The target is a transcription regulator from Lactiplantibacillus plantarum, or possibly one domain of it: MFTITATAQKYGVSNNALRYYESVGLIGPIKRDQNGIRQFSASDQEMVNRIVHLRQLGASIKEIQQYSFRPEEVTLERTVALKKISVTSKRRSRSTRGAN

The starting binder is a nanobody, numbered sequentially along its chain: QVQLQESGGGLVQPGGSLRLSCAASGSISGNNVMGWYRQTPGNQRELVATITYYGRAYYADSLKGRFTISRENAENTVYLQMNSLKPEDTAIYYCKYEYYENEDTSREYWGQGTQVTVSS

Structure prediction before any mutation:
């Protein structure tokens, strides 16, 4: 069981990102201890890892949400990887061209 | 831009009950977290209860068993059922709406508050 901060550090995201993923239903519900502190289980951390991976491949949160209710998770990763190959050089400039 | 409308506060005798409501309107996004906080003069605002979009509730330890939070997602409304009220529950009760826009950005909105007074 990891705290939100430990989980964020492990997977290279912010605490806000993890709360965001929970709020949109991509992870969780995350159990809380007697003091109200979030405790990320091993399975929660595996899901965080997967979301981070898909985001690095360029998947939008909406795309991940749409596939989270389907058993064909490999299909989403393949689709996103193909999109990332075609777009990567332009999206990484931080010019915010709105390419998702 | 979310507007929160609280209602249901008022004066009640010890041992009584009240039901607070908070309706959210405006640019409502799904997957929000709503909750209730309370404040007495000279003190910090304290958590009473929160409820996630999917219905998981969390309560301050001292209030567990007397208060119940619930929500109606179709109406974007959160409720606080307060039973067995005590004079120490006297406070202004504030509704809070939290929305996480993305990994970097979140927004929070507060209502104006509704007074709950418990006195004999």
């Amino acid at each position: 069981m990891f705290t939100i901060t430990a989980t964020a550090q492990k997977y290279g995201v912010s605490n806000n990102a993890l709360r965001y993923y929970e709020s949109v239903g991509l992870i969780g519900p995350i159990k809380r201890d007697q003091n109200g502190i979030r405790q990320f289980s091993a399975s929660d951390q595996e899901m965080v890892n997967r979301i981070v991976h898909l985001r690095q491949l360029g998947a939008s949160i909406k795309e991940i949400q749409q596939y989270s209710f389907r058993p064909e998770e490999v299909t989403l990763e393949r689709t996103v990887a193909l999109k990332k190959i075609s777009v990567t050089s332009k999206r990484r400039s931080r010019s915010t061209r709105g390419a998702n | 831009q979310v507007q929160l409308q609280e209602s249901g506060g008022g004066l009640v005798q010890p041992g009584g009950s009240l039901r607070l409501s908070c309706a959210a309107s405006g640019s409502i996004s799904g997957n929000n977290v709503m909750g209730w906080y309370r404040q007495t003069p000279g003190n910090q605002r304290e958590l009473v209860a929160t409820i996630t979009y999917y219905g998981r509730a969390y309560y301050a330890d001292s209030l567990k068993g007397r208060f119940t939070i619930s929500r109606e997602n179709a109406e974007n409304t959160v409720y606080l059922q307060m039973n067995s009220l005590k004079p120490e529950d006297t406070a202004i009760y504030y509704c809070k709406y939290e929305y996480y826009e993305n990994e970097d950005t979140s927004r929070e909105y507060w209502g104006q508050g509704t007074q709950v007074t418990v006195s004999s």

All structures and changes in binding described here come from computation, and none has been measured in the lab.

Is the E103Y variant predicted to bind the target worse than the starting design? Yes, worse. The mutation replaces a negatively charged glutamate in the binder's CDR3 loop with a larger, neutral aromatic residue. Neither design can be placed on the target reliably, so there are no trustworthy contacts to explain the difference. The starting design remains the reference, meaning the best design so far, on which the next variant is built.

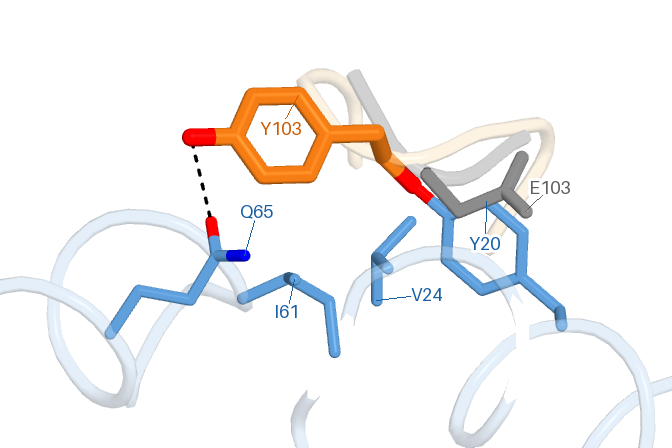
E103Y near target Y20, V24, I61 and Q65, with the old binder overlaid on the new pose, the old side chain in gray, the new one in orange and target residues in blue. The close-ups each come from a single predicted structure, whose polar contacts are dashed; the text counts only contacts that most of the models share.

Does the N31T variant bind more tightly or more loosely than the reference in the model? More tightly. Position 31 lies in the binder's CDR1. With asparagine there, the binding arrangement is uncertain; with threonine, the side chain just grazes V24 on a target helix. Threonine is compact and carries both a methyl and a hydroxyl group, which may suit this spot better than an amide does, although so light a contact is thin evidence. N31T is carried forward as the new reference.

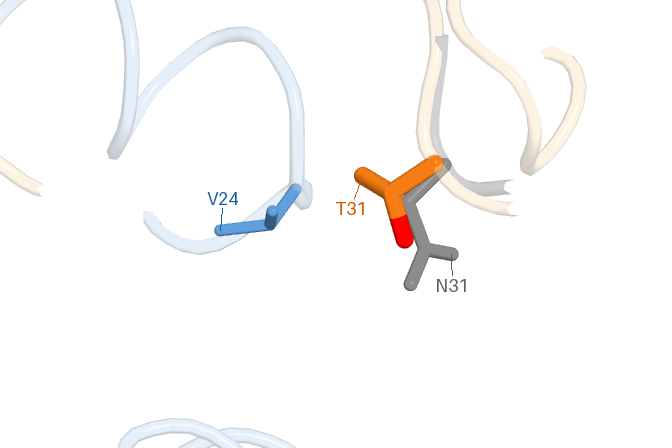
N31T beside target V24, with the old binder overlaid on the new pose.

Is predicted binding enhanced by the Y54Q variant? No, it is essentially unaltered. In the binder's CDR2, Y54 rests against target V24, and glutamine does the same. Elsewhere, binder T31 settles more fully against V24 and binder Y58 meets target R32, without any net benefit. The carbon stem of glutamine can apparently cover the valine about as well as an aromatic ring can. The reference keeps Y54.

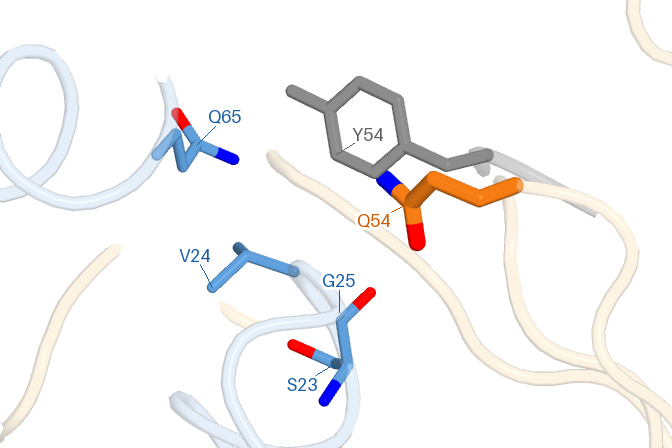
Y54Q with target S23, V24, G25 and Q65.

Is the N102S variant expected to bind worse? Yes, worse. In the reference, N102 in the binder's CDR3 forms a hydrogen bond from its backbone to target N16. With serine, the model no longer finds a dependable placement for the binder. Serine has the same backbone atoms, so the effect is probably indirect: the asparagine side chain may help hold the loop in the shape that presents them to the target. N102 stays.

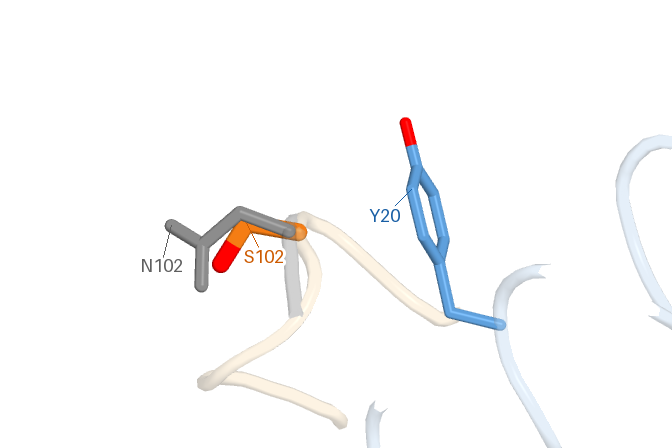
N102S near target Y20.

Is the E108D variant predicted to bind more tightly or more loosely than the reference? Much more tightly. This CDR3 mutation keeps the negative charge and shortens the side chain by one carbon. Neither residue makes a lasting contact with the target, and the changes appear elsewhere. Binder T31 now lies against target Y20 and S23 and hydrogen-bonds to the S23 backbone, while binder E103 gives up a backbone hydrogen bond to target S14.

One plausible reading is that aspartate alters how CDR3 sits and lets CDR1 close onto the helix, though the contacts do not reveal how. E108D joins N31T in the reference.

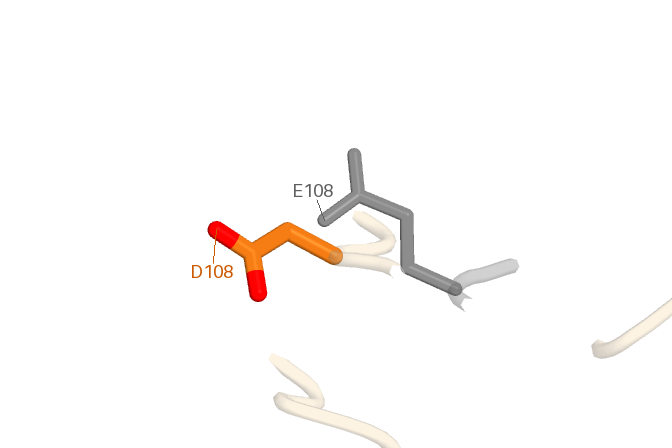
E108D, with no target residue close enough to be shown.

Does the Y53L variant enhance computed binding? No, it leaves it about the same. Y53 in the binder's CDR2 only brushes target S23, and leucine does likewise. Removing the ring and its hydroxyl probably costs little because so little of the side chain meets the target. The reference retains Y53.

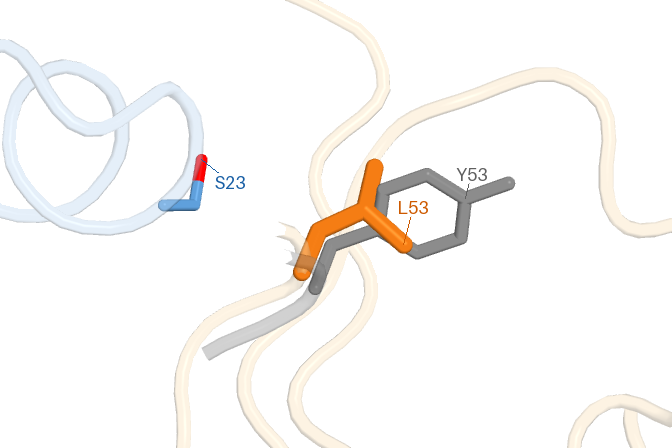
Y53L beside target S23.

Will the T31S variant bind worse, according to the model? No, about equally. Binder T31 touches target Y20, S23 and V24 and hydrogen-bonds to the backbone of S23. Serine, which lacks the methyl group, loses the contacts with Y20 and V24. It keeps both the S23 contact and the backbone bond, however, and adds a hydrogen bond to the S23 side chain. The extra polar interaction may offset the lost packing, which suggests that the shared hydroxyl matters more than the methyl. T31 is retained.

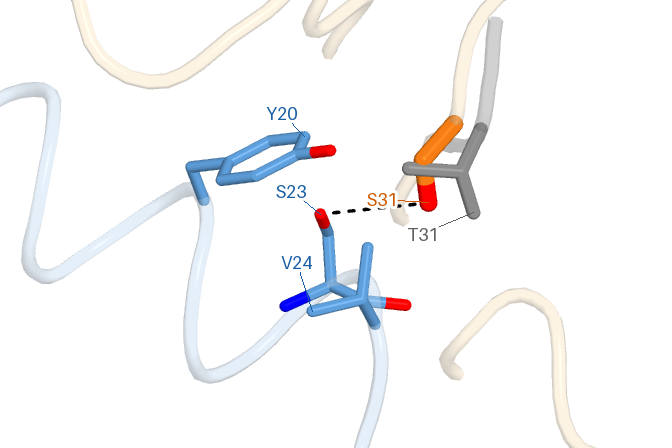
T31S with target Y20, S23 and V24.

Does the S106Y variant come out binding more tightly or more loosely in the prediction? Far more loosely. S106 in the binder's CDR3 forms a hydrogen bond with N16, on a target helix. With tyrosine in its place, the binder has no reliable position on the target at all. Both residues have a hydroxyl, but tyrosine holds it much farther from the backbone, at the end of a rigid ring. It likely cannot reproduce the close approach to N16 and may crowd the site. The reference keeps S106.

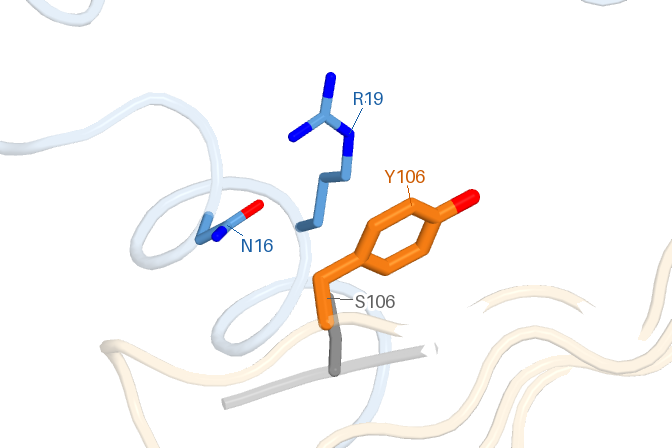
S106Y near target N16 and R19.

Is modelled binding enhanced by the V33I variant? Yes, enhanced. V33 in the binder's CDR1 sits against target S23. Isoleucine preserves that contact and also reaches target E22. It has the same branching near the backbone as valine, plus one more carbon, so it probably fills a little spare room without disturbing the loop. Even a charged residue such as E22 offers nonpolar atoms to lean on. The reference now carries N31T, V33I and E108D.

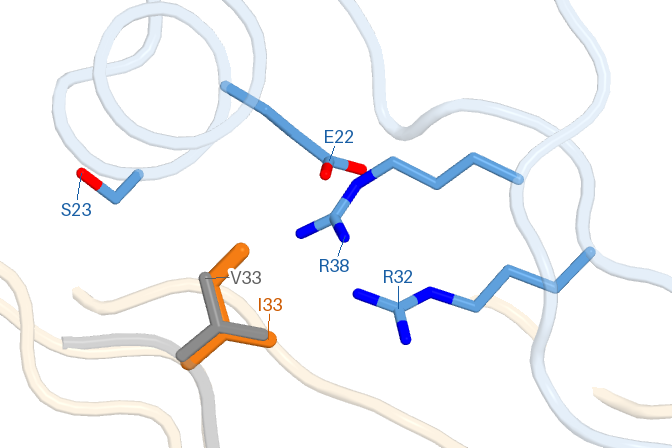
V33I with target E22, S23, R32 and R38.

Is the N102V variant predicted to bind worse? Yes, far worse. Binder N102 has a backbone hydrogen bond to target N16, whereas valine loses it and makes only a glancing contact with target Y20. The backbone of binder D104 bonds to N16 instead, suggesting that CDR3 has shifted. The disturbance spreads to the other loops: binder T31 loses both its packing and its hydrogen bond at target S23, and binder Y54 loses a hydrogen bond to target Q65. Together with the serine result, this points to a role for asparagine in shaping the loop. N102 remains.

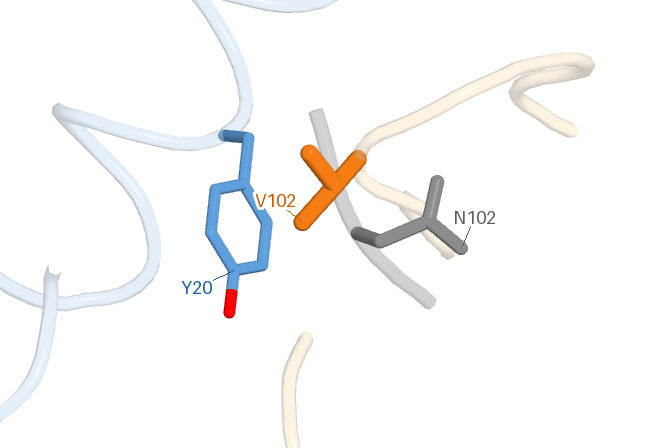
N102V beside target Y20.

Should we expect the E101T variant to bind more tightly or more loosely than the reference? More loosely. E101 in the binder's CDR3 makes only marginal contact with target Y20, and so does threonine. The variant even gains a salt bridge between binder D61 and target K31, so the contacts do not explain the decline. The glutamate's charge or its influence on the loop might matter, but that is conjecture. The reference keeps E101.

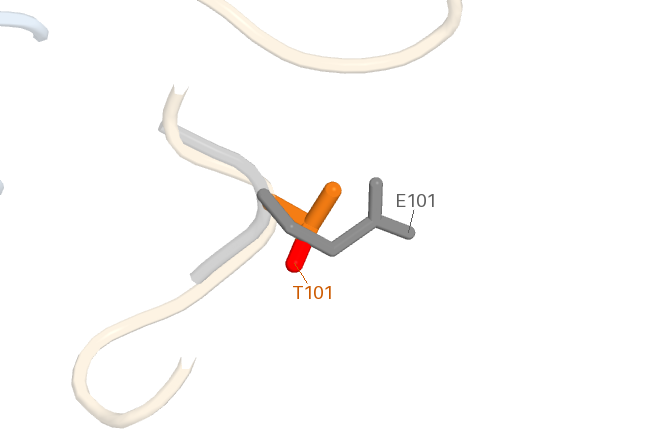
E101T, with no target residue near enough to appear.

Is predicted binding enhanced by the Y54F variant? No, it is essentially unchanged. In the current reference, binder Y54 lies against target V24 and hydrogen-bonds to target Q65. Phenylalanine keeps the first interaction but has no hydroxyl for the second. The bond to Q65 therefore seems dispensable, perhaps because water can satisfy the same groups. Contact with V24 is what tyrosine, phenylalanine and the earlier glutamine all share. Y54 stays in place.

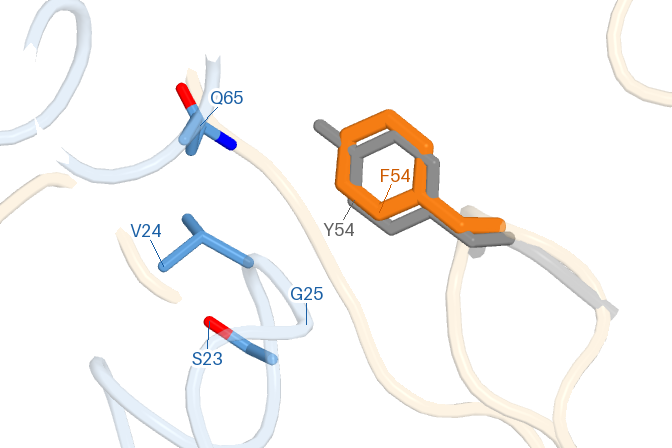
Y54F with target S23, V24, G25 and Q65.

Does the model have the T31Q variant binding worse? Yes, much worse. Of the contacts that binder T31 makes with target Y20, S23 and V24, glutamine keeps only the one with V24, and the hydrogen bond to the S23 backbone disappears. In the binder's framework, Y37 also loses touch with target G36. The longer side chain may keep CDR1 from approaching the helix closely. This fits the whole series at position 31, where threonine and serine, both small and hydroxyl-bearing, fare better than the two amides. The reference holds on to T31.

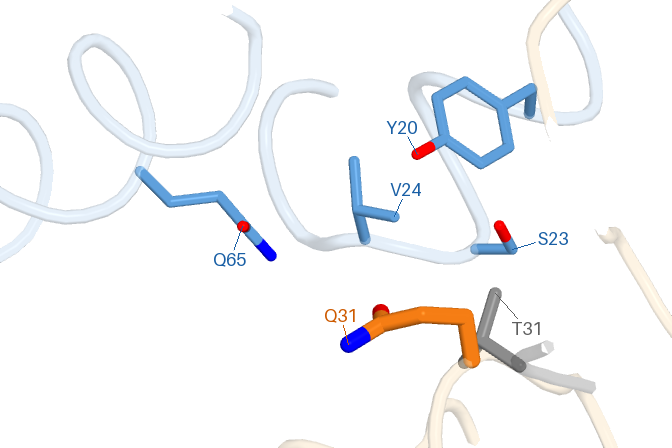
T31Q with target Y20, S23, V24 and Q65.

Is the Y58N variant computed to bind more tightly or more loosely? Neither; it binds about as well. Y58 in the binder's CDR2 lies along K31 and R32 in a target loop and hydrogen-bonds to the R32 backbone. Asparagine gives up those contacts and bonds to the backbone of target I30 instead. A loop often exposes several backbone groups, so a shorter polar residue can find a different partner, and this may compensate for the loss. Y58 is kept.

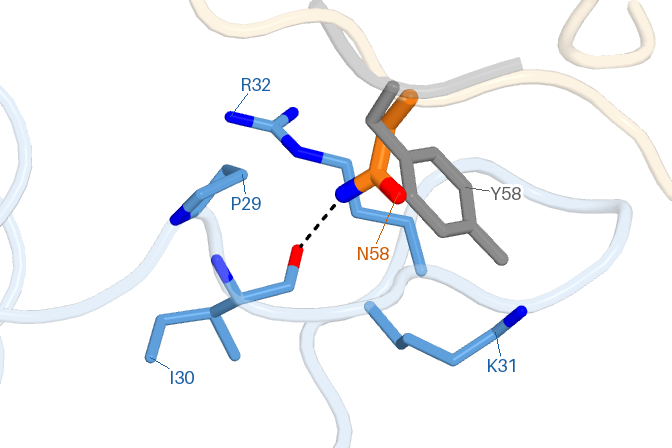
Y58N with target P29, I30, K31 and R32.

Does the Y58F variant enhance predicted binding? No, it makes little difference. Phenylalanine keeps the ring against target K31 and R32, whose long carbon stems suit an aromatic neighbor, but drops the hydrogen bond to the R32 backbone. The asparagine variant has a hydrogen bond without the ring, and this one has the ring without a hydrogen bond. Either appears sufficient, or else the position contributes only modestly. The reference still has Y58.

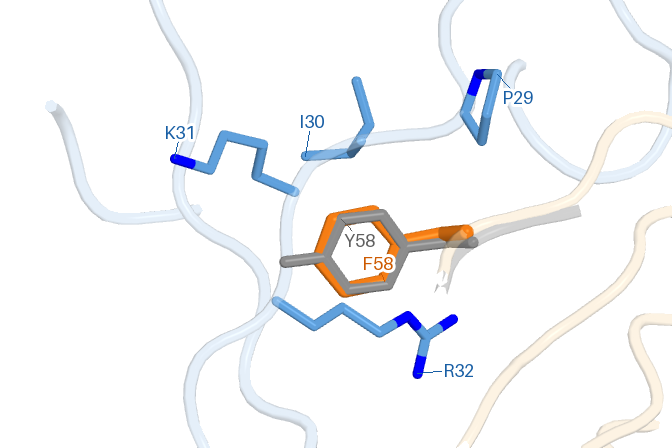
Y58F with target P29, I30, K31 and R32.

Is the R56K variant expected to bind worse? No, about equally. R56 in the binder's CDR2 rests against target P29 and hydrogen-bonds to the backbone of target G28. Lysine preserves the positive charge and the proline contact but loses that bond, while binder Y54 picks up a contact with target F69. Either the bond is worth little or the new contact makes up for it. R56 remains in the reference.

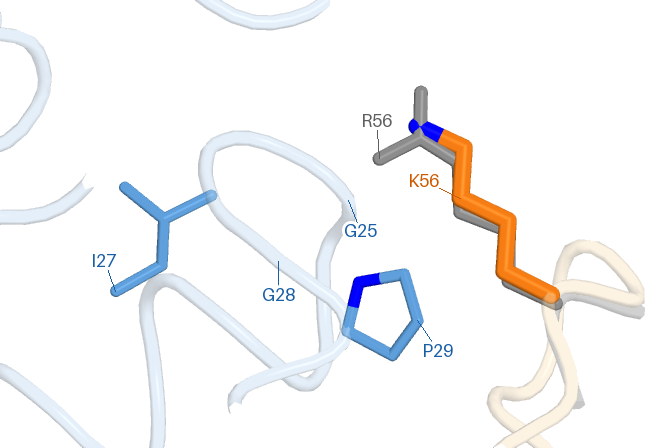
R56K with target G25, I27, G28 and P29.

Is the N102Y variant predicted to bind more tightly or more loosely than the reference? Far more loosely. Like valine, tyrosine at this CDR3 position only skims target Y20, and the backbone hydrogen bond to target N16 passes from binder residue 102 to D104. Binder E103 loses its own backbone bond to N16, binder Y100 comes away from target Y20, and binder T31 loses its bond to the S23 backbone. Small polar, branched and aromatic replacements all fall short, so size alone is an unlikely explanation. Asparagine can hydrogen-bond to nearby backbone and adopt unusual backbone angles, and either ability could support this loop. N102 is retained.

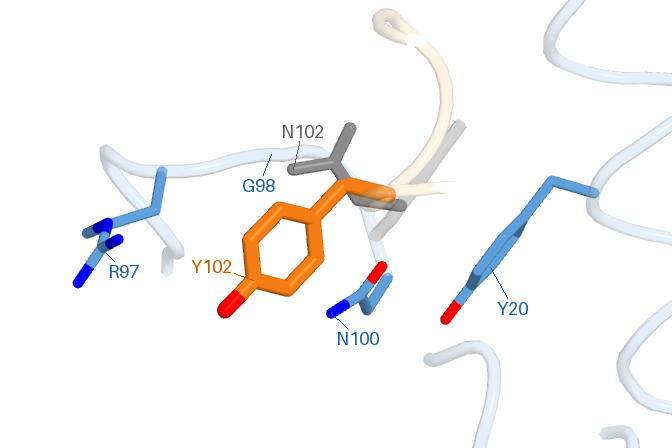
N102Y with target Y20, R97, G98 and N100.

The best design overall carries N31T, V33I and E108D. It is predicted to bind far better than the starting design, and its interface is modelled with confidence.

Its sequence is: QVQLQESGGGLVQPGGSLRLSCAASGSISGTNIMGWYRQTPGNQRELVATITYYGRAYYADSLKGRFTISRENAENTVYLQMNSLKPEDTAIYYCKYEYYENEDTSRDYWGQGTQVTVSS

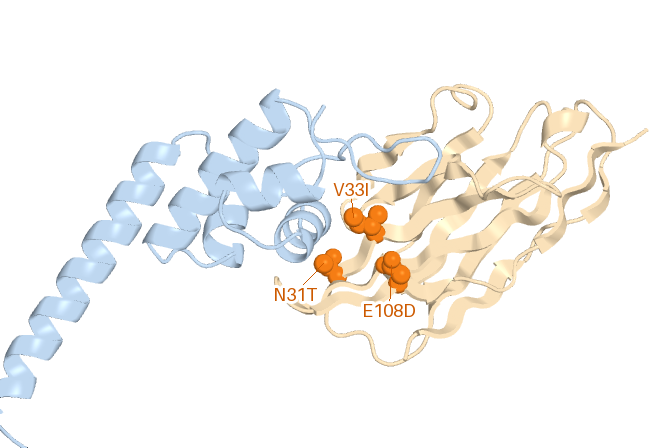
The whole final complex, with the target in pale blue, the binder in pale orange and the side chains that differ from the start as orange spheres.

Against this target, the predictions favor a close fit to the helical stretch from N16 to V24. In the binder's CDR1, that means a small hydroxyl-bearing residue at 31, threonine or serine, to reach the target's S23 backbone, and isoleucine at 33 to cover target E22 and S23. In CDR3, they favor asparagine at 102 and serine at 106, both engaging target N16. They also prefer glutamate at 101 and aspartate at 108, although these have little or no direct contact with the target.

The final model also pairs acidic binder residues with target arginines: E98 with R32 and R38, and E103 with R55. Binder E103 additionally engages target N16, A17, Y20 and Y21, while binder Y100 lies against target R19, Y20 and S23 and hydrogen-bonds to R38. Binder Y37, L47 and T50 meet the target loop between R32 and G36. Of these positions only 103 is varied, and only before a reliable pose exists, so their importance is inferred mainly from the structure. Binder K96 sits near the like-charged target R32, a possible liability that remains untested.

CDR2 is more forgiving, with positions 53, 54, 56 and 58 each accepting the replacements tried without a clear predicted gain or loss. What the predictions argue against is an amide at 31, a bulky ring at 106, tyrosine at 103, threonine at 101, and giving up the asparagine at 102.